The starting design was an antibody Fv set against the anti-sigma-K factor RskA from Nocardiopsis flavescens, possibly just one domain of it.

Target: MVSGALVSVNGRLAAQEARTAEVEELLAAADTNMVSAPLGDGRAAVFASYDRDAAVLVVEGLPAAPAGMVYRMWWVDGGGPRPAGVLEPSGGDRHAGVADAMGAPDQLWVSLEPEGDVSGPGGGELSIDL

Starting Fv: VH: QVQLQESGPGLVAPSQSLSITCTVSGFSLTNFDVNWVRQPPGKGLEWLGMIGLKGGTSYNSALKSRLSISKDNSKSQVFLKMNSLHTDDTARYYCAREYLYIINYWGQGTTLTVSS VL: DIVLTQSPASLSASVGETVTITCRASGNDVYYLAWYQQKQGKSPQLLVYYVDTLADGVPSRFSGSGSGTQYSLKINSLQPDDFGSYYCQHGYDNVVTFGGGTKLEIK

Folding the sequences together gives this model.
């Protein structure tokens, strides 16, 4: 019982540290390019590395997601949207996240979705051209 | 500041076509969806359709055969066309901005009267 | 496609009373449900979005709640300015639906 709770806490901490390291490696990659664009009423910066097949998205000007909801990212190419991960709060109206399995997308979308629901997006998405 | 303003013909005869223009300012049509909604006198709100930030459209299924929505991003304009007008199409017509599933900015609306 | 059934269609109440308007959805998981107020001759104004989040500038005497197929807008301590029409709304999969509306009149 106590061991299970302790393992759960340590598991979350380890995942957070790995995500931070992934962000740092991506930002330091020699082939990383930045795209900056409006996103809704705010602004987004995408730091993409084709060598690492991933990007970091930083967004300002989006409100905090309501309880039970997340901002989900989607890679968009000729086959339609595919889930790319979630944004996490990073202070105030700022959000950040890592989008994996990039491939060669035309766009990155952001939408507000229920936690754990990857069946969307169902309209209402915001879009960044890549 | 976000603004939307509808303009249309005011009075149209039955069987003719409606064309209404929604002019927007304070935001780009490449970043937001726009919805069209109408309200007959003394009645409720009826969604007509929408045009997405990349130009895709969706329509109220009951009206789809008569509706066409388009836009010109460079002029900040959205266009609603409706064919084969009936007197039942008499209503106030609104355009409204949507983001993140929220329709939070509305134009003042423009009244269309369909009468002989 | 979701159908929203609003009740009551009309309601008479006095200043100071508390009223509740309901919106029933034909399907589950209506996460983006919103409520609008419309005064005579004016455009609709957003009150509540995402079921229970108040829009900026809306008095706290308004509140939204609900889950599954049942949703409500509650107005505590009615003010003279609260009389008008109220609509629930939901959007998903590029389709938008409004409830039939509730006219709130002074008794």
């Amino acid at each position: 019982m106590v061991s299970g709770a302790l393992v759960s806490v340590n598991g979350r901490l380890a995942a957070q540290e790995a995500r931070t390291a992934e962000v740092e490696e991506l930002l330091a990659a020699a082939d990383t390019n930045m795209v900056s664009a409006p996103l809704g009423d705010g602004r987004a910066a995408v730091f993409a590395s084709y060598d690492r097949d991933a990007a970091v998205l930083v967004v300002e000007g989006l409100p905090a997601a309501p309880a039970g909801m997340v901002y989900r990212m989607w890679w968009v190419d000729g086959g339609g949207p595919r889930p790319a991960g979630v944004l996490e709060p990073s202070g105030g109206d700022r959000h950040a996240g890592v989008a994996d399995a990039m491939g060669a997308p035309d766009q990155l979308w952001v939408s507000l979705e229920p936690e754990g629901d990857v069946s969307g997006p169902g309209g209402g998405e915001l879009s960044i051209d890549l | 500041q976000v603004q939307l303003q509808e303009s249309g013909p005011g009075l149209v005869a039955p069987s003719q076509s409606l064309s209404i223009t929604c002019t927007v300012s304070g935001f780009s049509l490449t970043n937001f969806d726009v919805n069209w909604v109408r309200q007959p006198p003394g009645k409720g709100l009826e969604w007509l359709g929408m045009i997405g930030l990349k130009g895709g459209t969706s329509y109220n299924s009951a009206l789809k055969s008569r509706l066409s929505i388009s836009k010109d991003n460079s002029k900040s304009q959205v266009f609603l066309k409706m064919n084969s007008l009936h007197t039942d199409d008499t209503a106030r017509y609104y355009c409204a901005r949507e983001y993140l599933y929220i329709i939070n900015y509305w134009g003042q609306g423009t009244t269309l009267t369909v009468s002989s | 496609d979701i159908v929203l059934t609003q009740s009551p269609a009309s309601l008479s109440a006095s200043v100071g009373e508390t009223v509740t308007i309901t919106c029933r959805a034909s399907g589950n998981d209506v996460y983006y449900l919103a409520w609008y107020q419309q005064k005579q001759g004016k455009s609709p104004q957003l009150l509540v979005y995402y079921v229970d989040t108040l829009a900026d500038g809306v008095p706290s005497r308004f509140s939204g709640s609900g889950s599954g197929t049942q949703y409500s807008l509650k107005i505590n301590s009615l003010q003279p300015d609260d009389f008008g029409s109220y609509y629930c709304q939901h959007g998903y999969d590029n389709v938008v639906t409004f409830g039939g509306g509730t006219k709130l009149e002074i008794k």

All the structures and binding changes here were predicted by a computational model, and none was measured. Numbering runs sequentially along each chain. Binder residues are marked VH or VL, and unmarked residues are the target's.

CDR-H3 sat in the middle of the site, with VH L100 against Y71 and L126, and VH Y101 along the G122–G124 loop. On one side, VH F32 covered G40 and D41, and VH R97 formed a salt bridge with D41. On the other, VL Y31, Y32 and Y50 lay across P66, M69, L112 and P114.

## Trial 1

R to F at VH position 97, L to I at VH 100 and Y to N at VL 50 made predicted affinity far lower. No reliable pose emerged. The mutations removed the charge paired with D41, reshaped a central side chain and took a ring off P66 and L112, so any could have been responsible.

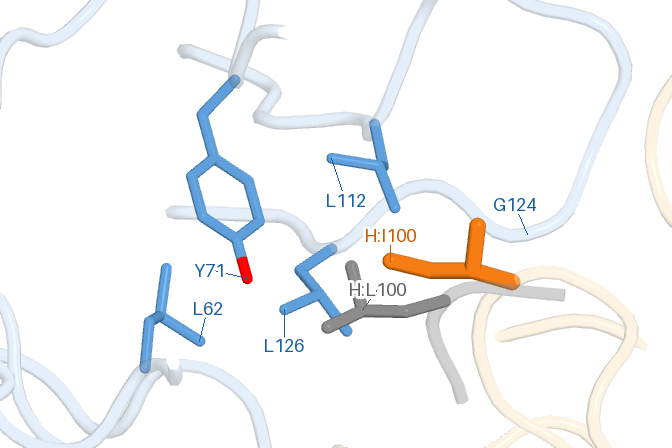
VH L100I near Y71 and L126, overlaid on the earlier pose, with the old side chain gray, the new one orange and target residues blue. Dashes in these pictures mark polar contacts in a single prediction; the text goes by what most predictions agree on, which may be fewer bonds.

## Trial 2

L to D at VH 100 with Y to K at VH 101 gave a large predicted loss. The model could not place this variant confidently. Putting a carboxylate where leucine had met hydrophobic Y71 and L126 was plausibly costly, and lysine offered no ring for the glycine loop.

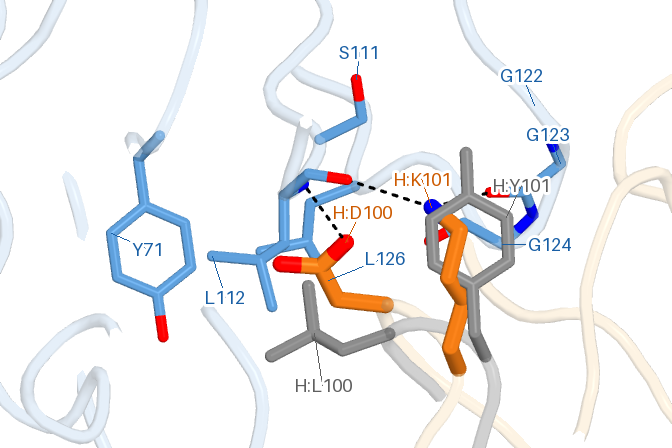
VH L100D and Y101K near Y71, L126 and G122–G124.

## Trial 3

N to Q at VH 31, Y to M at VL 32 and N to Y at VL 94 came out ahead in the prediction. The pose shifted, and the longer VH Q31 reached the G40 backbone with a hydrogen bond. Flexible VL M32 gave up a backbone bond to L112 but nestled among nonpolar P66, M69 and L112. VL Y94 traded a backbone bond to G122 for packing on G122 and G123 and a hydrogen bond to E125. All three entered the baseline, with the credit unresolved.

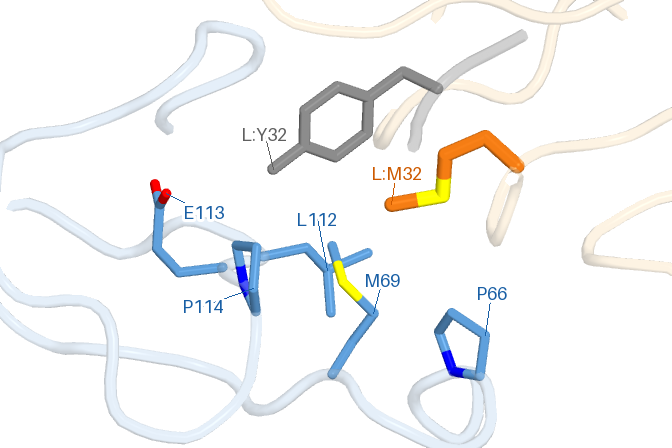
VL Y32M among P66, M69 and L112.

## Trial 4

With F to R at VH 32, Y to I at VH 101 and Y to G at VL 50, binding was much less likely, by the model. VH R32 paired with D41, but VH R97 lost that same partner. VH I101 only grazed the glycine loop, and VL G50 left P63 and L112 uncovered. A relocated salt bridge apparently could not offset the lost packing.

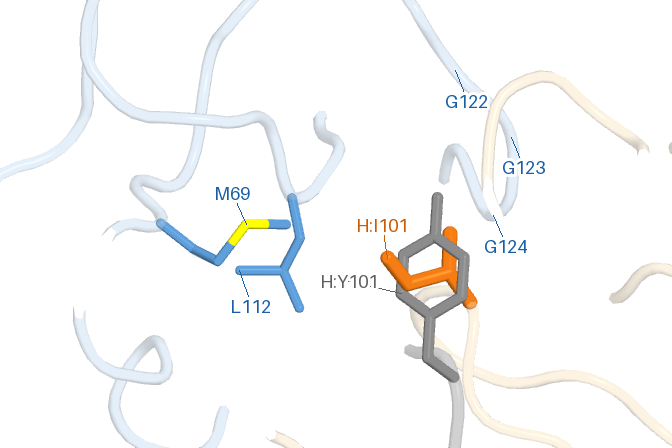
VH Y101I beside L112 and G122–G124.

## Trial 5

I to V at VH 102 and D to L at VL 93 left predicted affinity about level, and the baseline stood. VH I102 had only brushed P63, so shortening it removed little. VL L93 rested against G122 in place of a backbone hydrogen bond, suggesting a tolerant position.

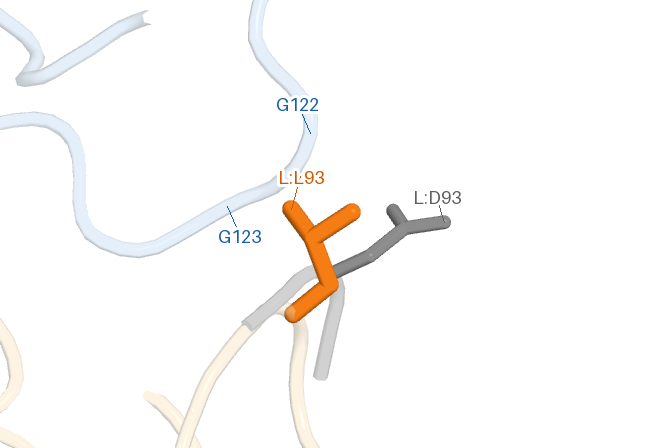
VL D93L beside G122 and G123.

## Trial 6

Y to D at VH 101, Y to L at VL 49 and Y to I at VL 50 came out behind in the prediction. VH D101 bonded to the G124 backbone but lost tyrosine's packing on L112 and G123. VL I50 held P63 and P66 without reaching L112, while VL 49 lost only a faint touch on P63. Thinner coverage of L112 may have contributed.

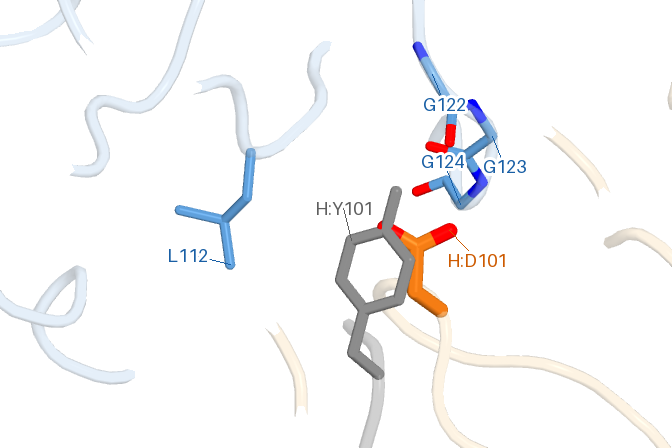
VH Y101D near L112 and G122–G124.

## Trial 7

Pairing I to V at VH 102 with M to Y at VL 32 made no real predicted difference, and neither was kept. The restored tyrosine let go of P66 but regained its bond to the L112 backbone, and VH V102 stayed off the target. Methionine alone therefore seemed unlikely to explain trial 3.

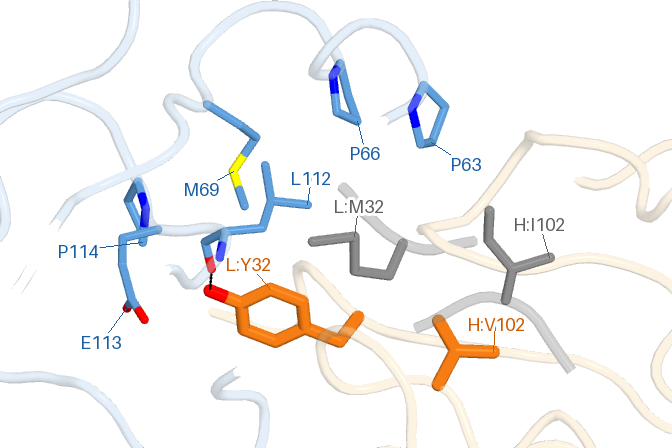
VL M32Y and VH I102V, with P63, P66, M69 and L112.

## Trial 8

Three VH mutations, Q to N at 31, K to R at 54 and Y to N at 101, finished even with the baseline in the prediction and were not retained. VH N31 bonded to S127 instead of G40. VH R54 stayed on W109 without lysine's hydrogen bonds to Q107 and S127. VH N101 made only faint contact, and the contacts did not explain why losing that ring was tolerated.

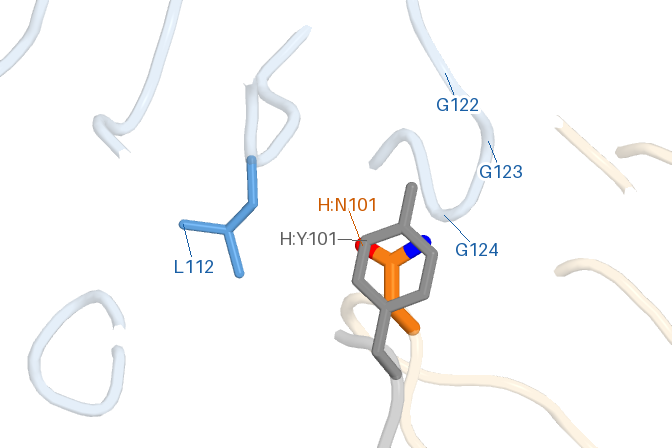
VH Y101N beside L112 and G122–G124.

## Trial 9

K to R at VH 54 and D to N at VL 93 produced a predicted gain. This time VH R54 both lay on W109 and gripped E125 through a salt bridge and a backbone hydrogen bond. Arginine's flat, charged tip suits an aromatic ring beside an acid. VL N93 lost the backbone bond to G122, though removing a negative charge near an acidic target may have helped. Neither was tested alone, and both joined the baseline.

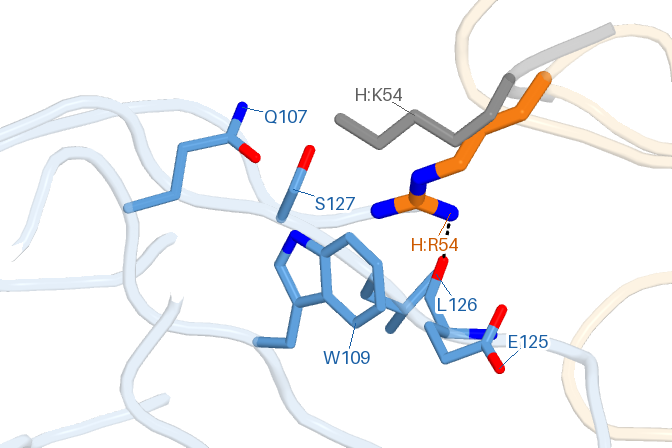
VH K54R with W109, E125 and S127.

## Trial 10

After Y to H at VL 31 and M to Y at VL 32, predicted affinity was lower. VL H31 kept M69 and met P114 but left A67 and G68, while VL Y32 left P66. Since that tyrosine had been tolerated in trial 7, the smaller, more polar histidine was the likelier cause.

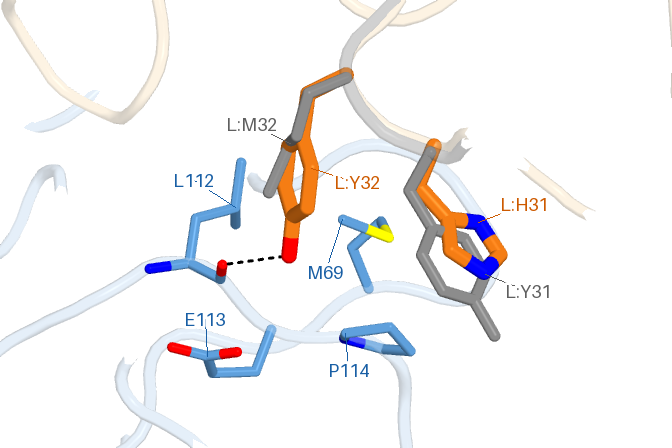
VL Y31H and M32Y near M69, L112 and P114, with the old binder overlaid on the new pose.

## Trial 11

F to Y at VH 32 and R to H at VH 54 brought neither a predicted gain nor a loss, leaving the baseline in place. The new hydroxyl-bearing VH Y32 bonded to G40 and D41, and VH H54 packed and hydrogen-bonded against W109. The salt bridges to E125 and D41 both disappeared, so neither looked indispensable when other polar contacts formed.

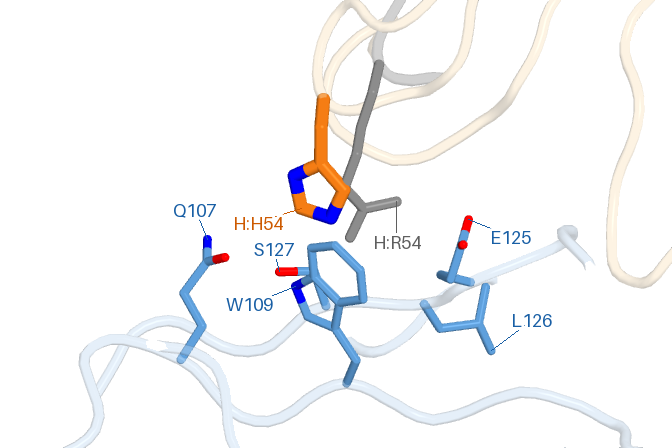
VH R54H with W109 and E125.

## Trial 12

L to F at VH 100, with Y to F at both VL 31 and VL 50, left the prediction essentially unchanged and was not adopted. VH F100 spread across L62, Y71, L112, L126 and their neighbors, but VH Y101 lost its L112 packing and G123 bond, perhaps cancelling any benefit. Both VL rings kept their contacts, suggesting their hydroxyls mattered little.

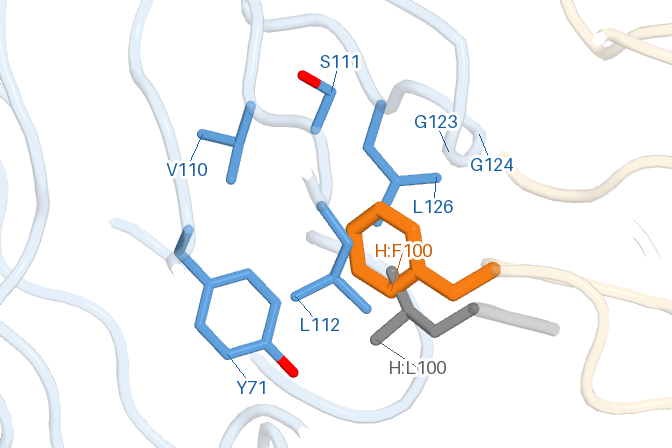
VH L100F among Y71, L112 and L126.

## Trial 13

F to L at VH 32, R to S at VH 54 and Y to F at VL 49 lowered predicted affinity. VH L32 kept G40 but lost D41, and short VH S54 reached neither W109 nor E125. VL F49 settled onto P63, apparently too little compensation.

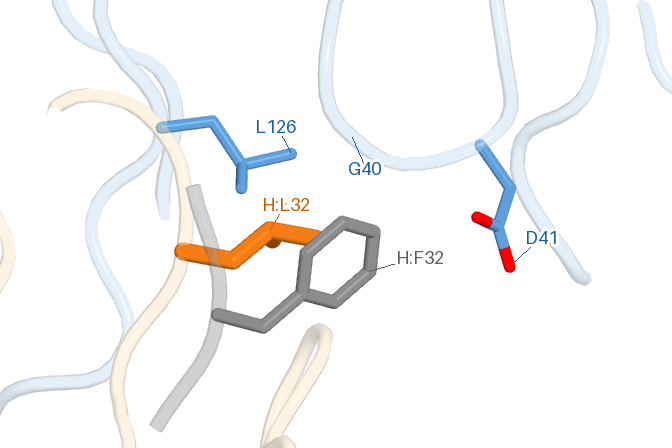
VH F32L beside G40 and D41.

## Trial 14

Y to R at VH 101 and M to Y at VL 32 tied with the baseline in the prediction, so it stayed. VH R101 preserved the packing and backbone bond at G123 and exchanged L112 contact for a salt bridge with E113. VL Y32 again bonded to L112. Arginine's length and hydrogen bonding seemed a workable substitute for the ring.

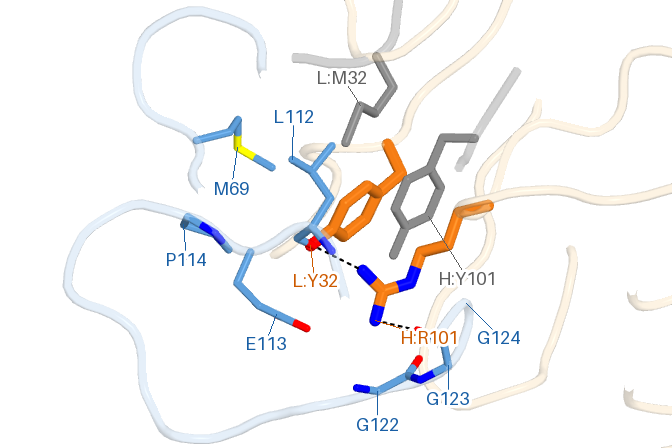
VH Y101R and VL M32Y near M69, L112, E113 and G123.

## Trial 15

In VH, Q to N at 31, R to K at 54 and I to T at 102 came out far behind in the prediction. VH K54 gave up W109 and E125 for a hydrogen bond to S127, while the other two positions had little contact before or after. That favored arginine, but an earlier baseline had carried lysine, so the contacts did not fully explain the size of the drop.

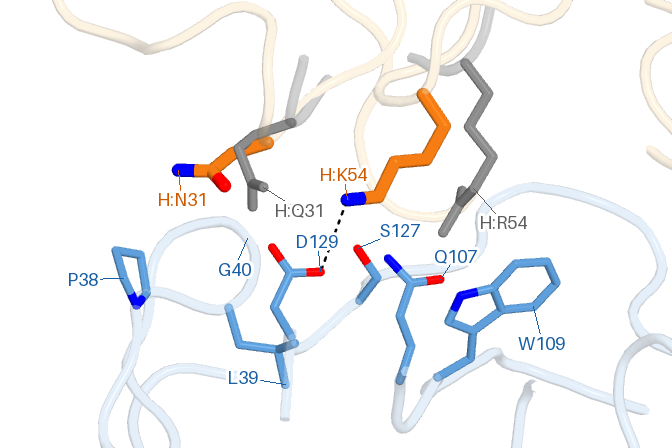
VH R54K and Q31N, with G40, W109 and S127.

## Trial 16

R to N at VH 97, M to Y at VL 32 and Y to I at VL 92 caused a steep predicted loss. VH N97 no longer reached D41, the pose moved, and VH F32 and Y99 also came off D41. VH R54 lost its E125 salt bridge. VL Y32 made its familiar L112 bond, and VL 92 remained peripheral. VH R97 may have helped position the surrounding loops.

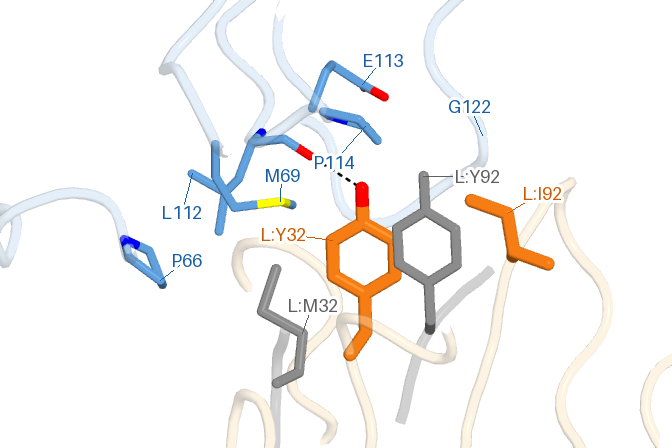
VL M32Y and Y92I near M69, L112, P114 and G122.

## Trial 17

Y to A at VL 50 and Y to W at VL 94 made binding far less likely, by the model. VL A50 lost P63, P66 and L112, and VH L100 and Y101 shed packing there too. VL W94 kept G123 and added E125, so the missing ring at VL 50 was the more probable cause.

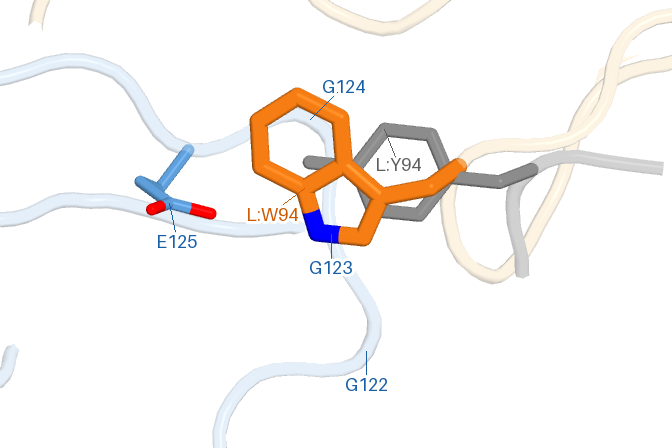
VL Y94W beside G123 and E125.

## What the predictions favored

The best design was the baseline from trial 9, carrying VH Q31 and R54 and VL M32, N93 and Y94. It had a confidently modelled interface and far higher predicted affinity than the start.

Final Fv: VH: QVQLQESGPGLVAPSQSLSITCTVSGFSLTQFDVNWVRQPPGKGLEWLGMIGLRGGTSYNSALKSRLSISKDNSKSQVFLKMNSLHTDDTARYYCAREYLYIINYWGQGTTLTVSS VL: DIVLTQSPASLSASVGETVTITCRASGNDVYMLAWYQQKQGKSPQLLVYYVDTLADGVPSRFSGSGSGTQYSLKINSLQPDDFGSYYCQHGYNYVVTFGGGTKLEIK

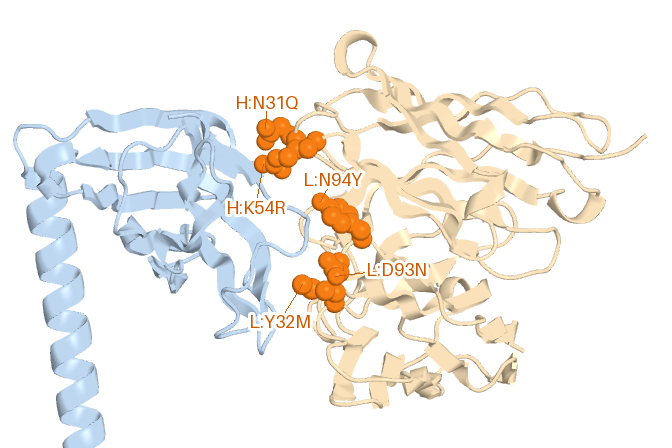
The final complex, with the target pale blue, the binder pale orange and side chains that differ from the start as orange spheres.

The predictions favored broad nonpolar coverage of P63, P66, M69, Y71, L112 and L126. That meant leucine or phenylalanine at VH 100, tyrosine or phenylalanine at VL 31 and VL 50, and methionine or tyrosine at VL 32. Along the glycine loop, the best design used tyrosines at VL 94 and VH 101, although the latter tolerated arginine or asparagine in combination.

Around the acidic residues, the model preferred arginine at VH 97 and an aromatic ring at VH 32 facing D41, with VH Y99 alongside. At VH 54 it favored a flat, polar group on W109, either histidine or an arginine also reaching E125.

The changes to avoid, all inferred from combined mutations, were losing the ring at VL 50, replacing VH R97, putting aspartate at VH 100 or 101, and moving to serine or lysine at VH 54.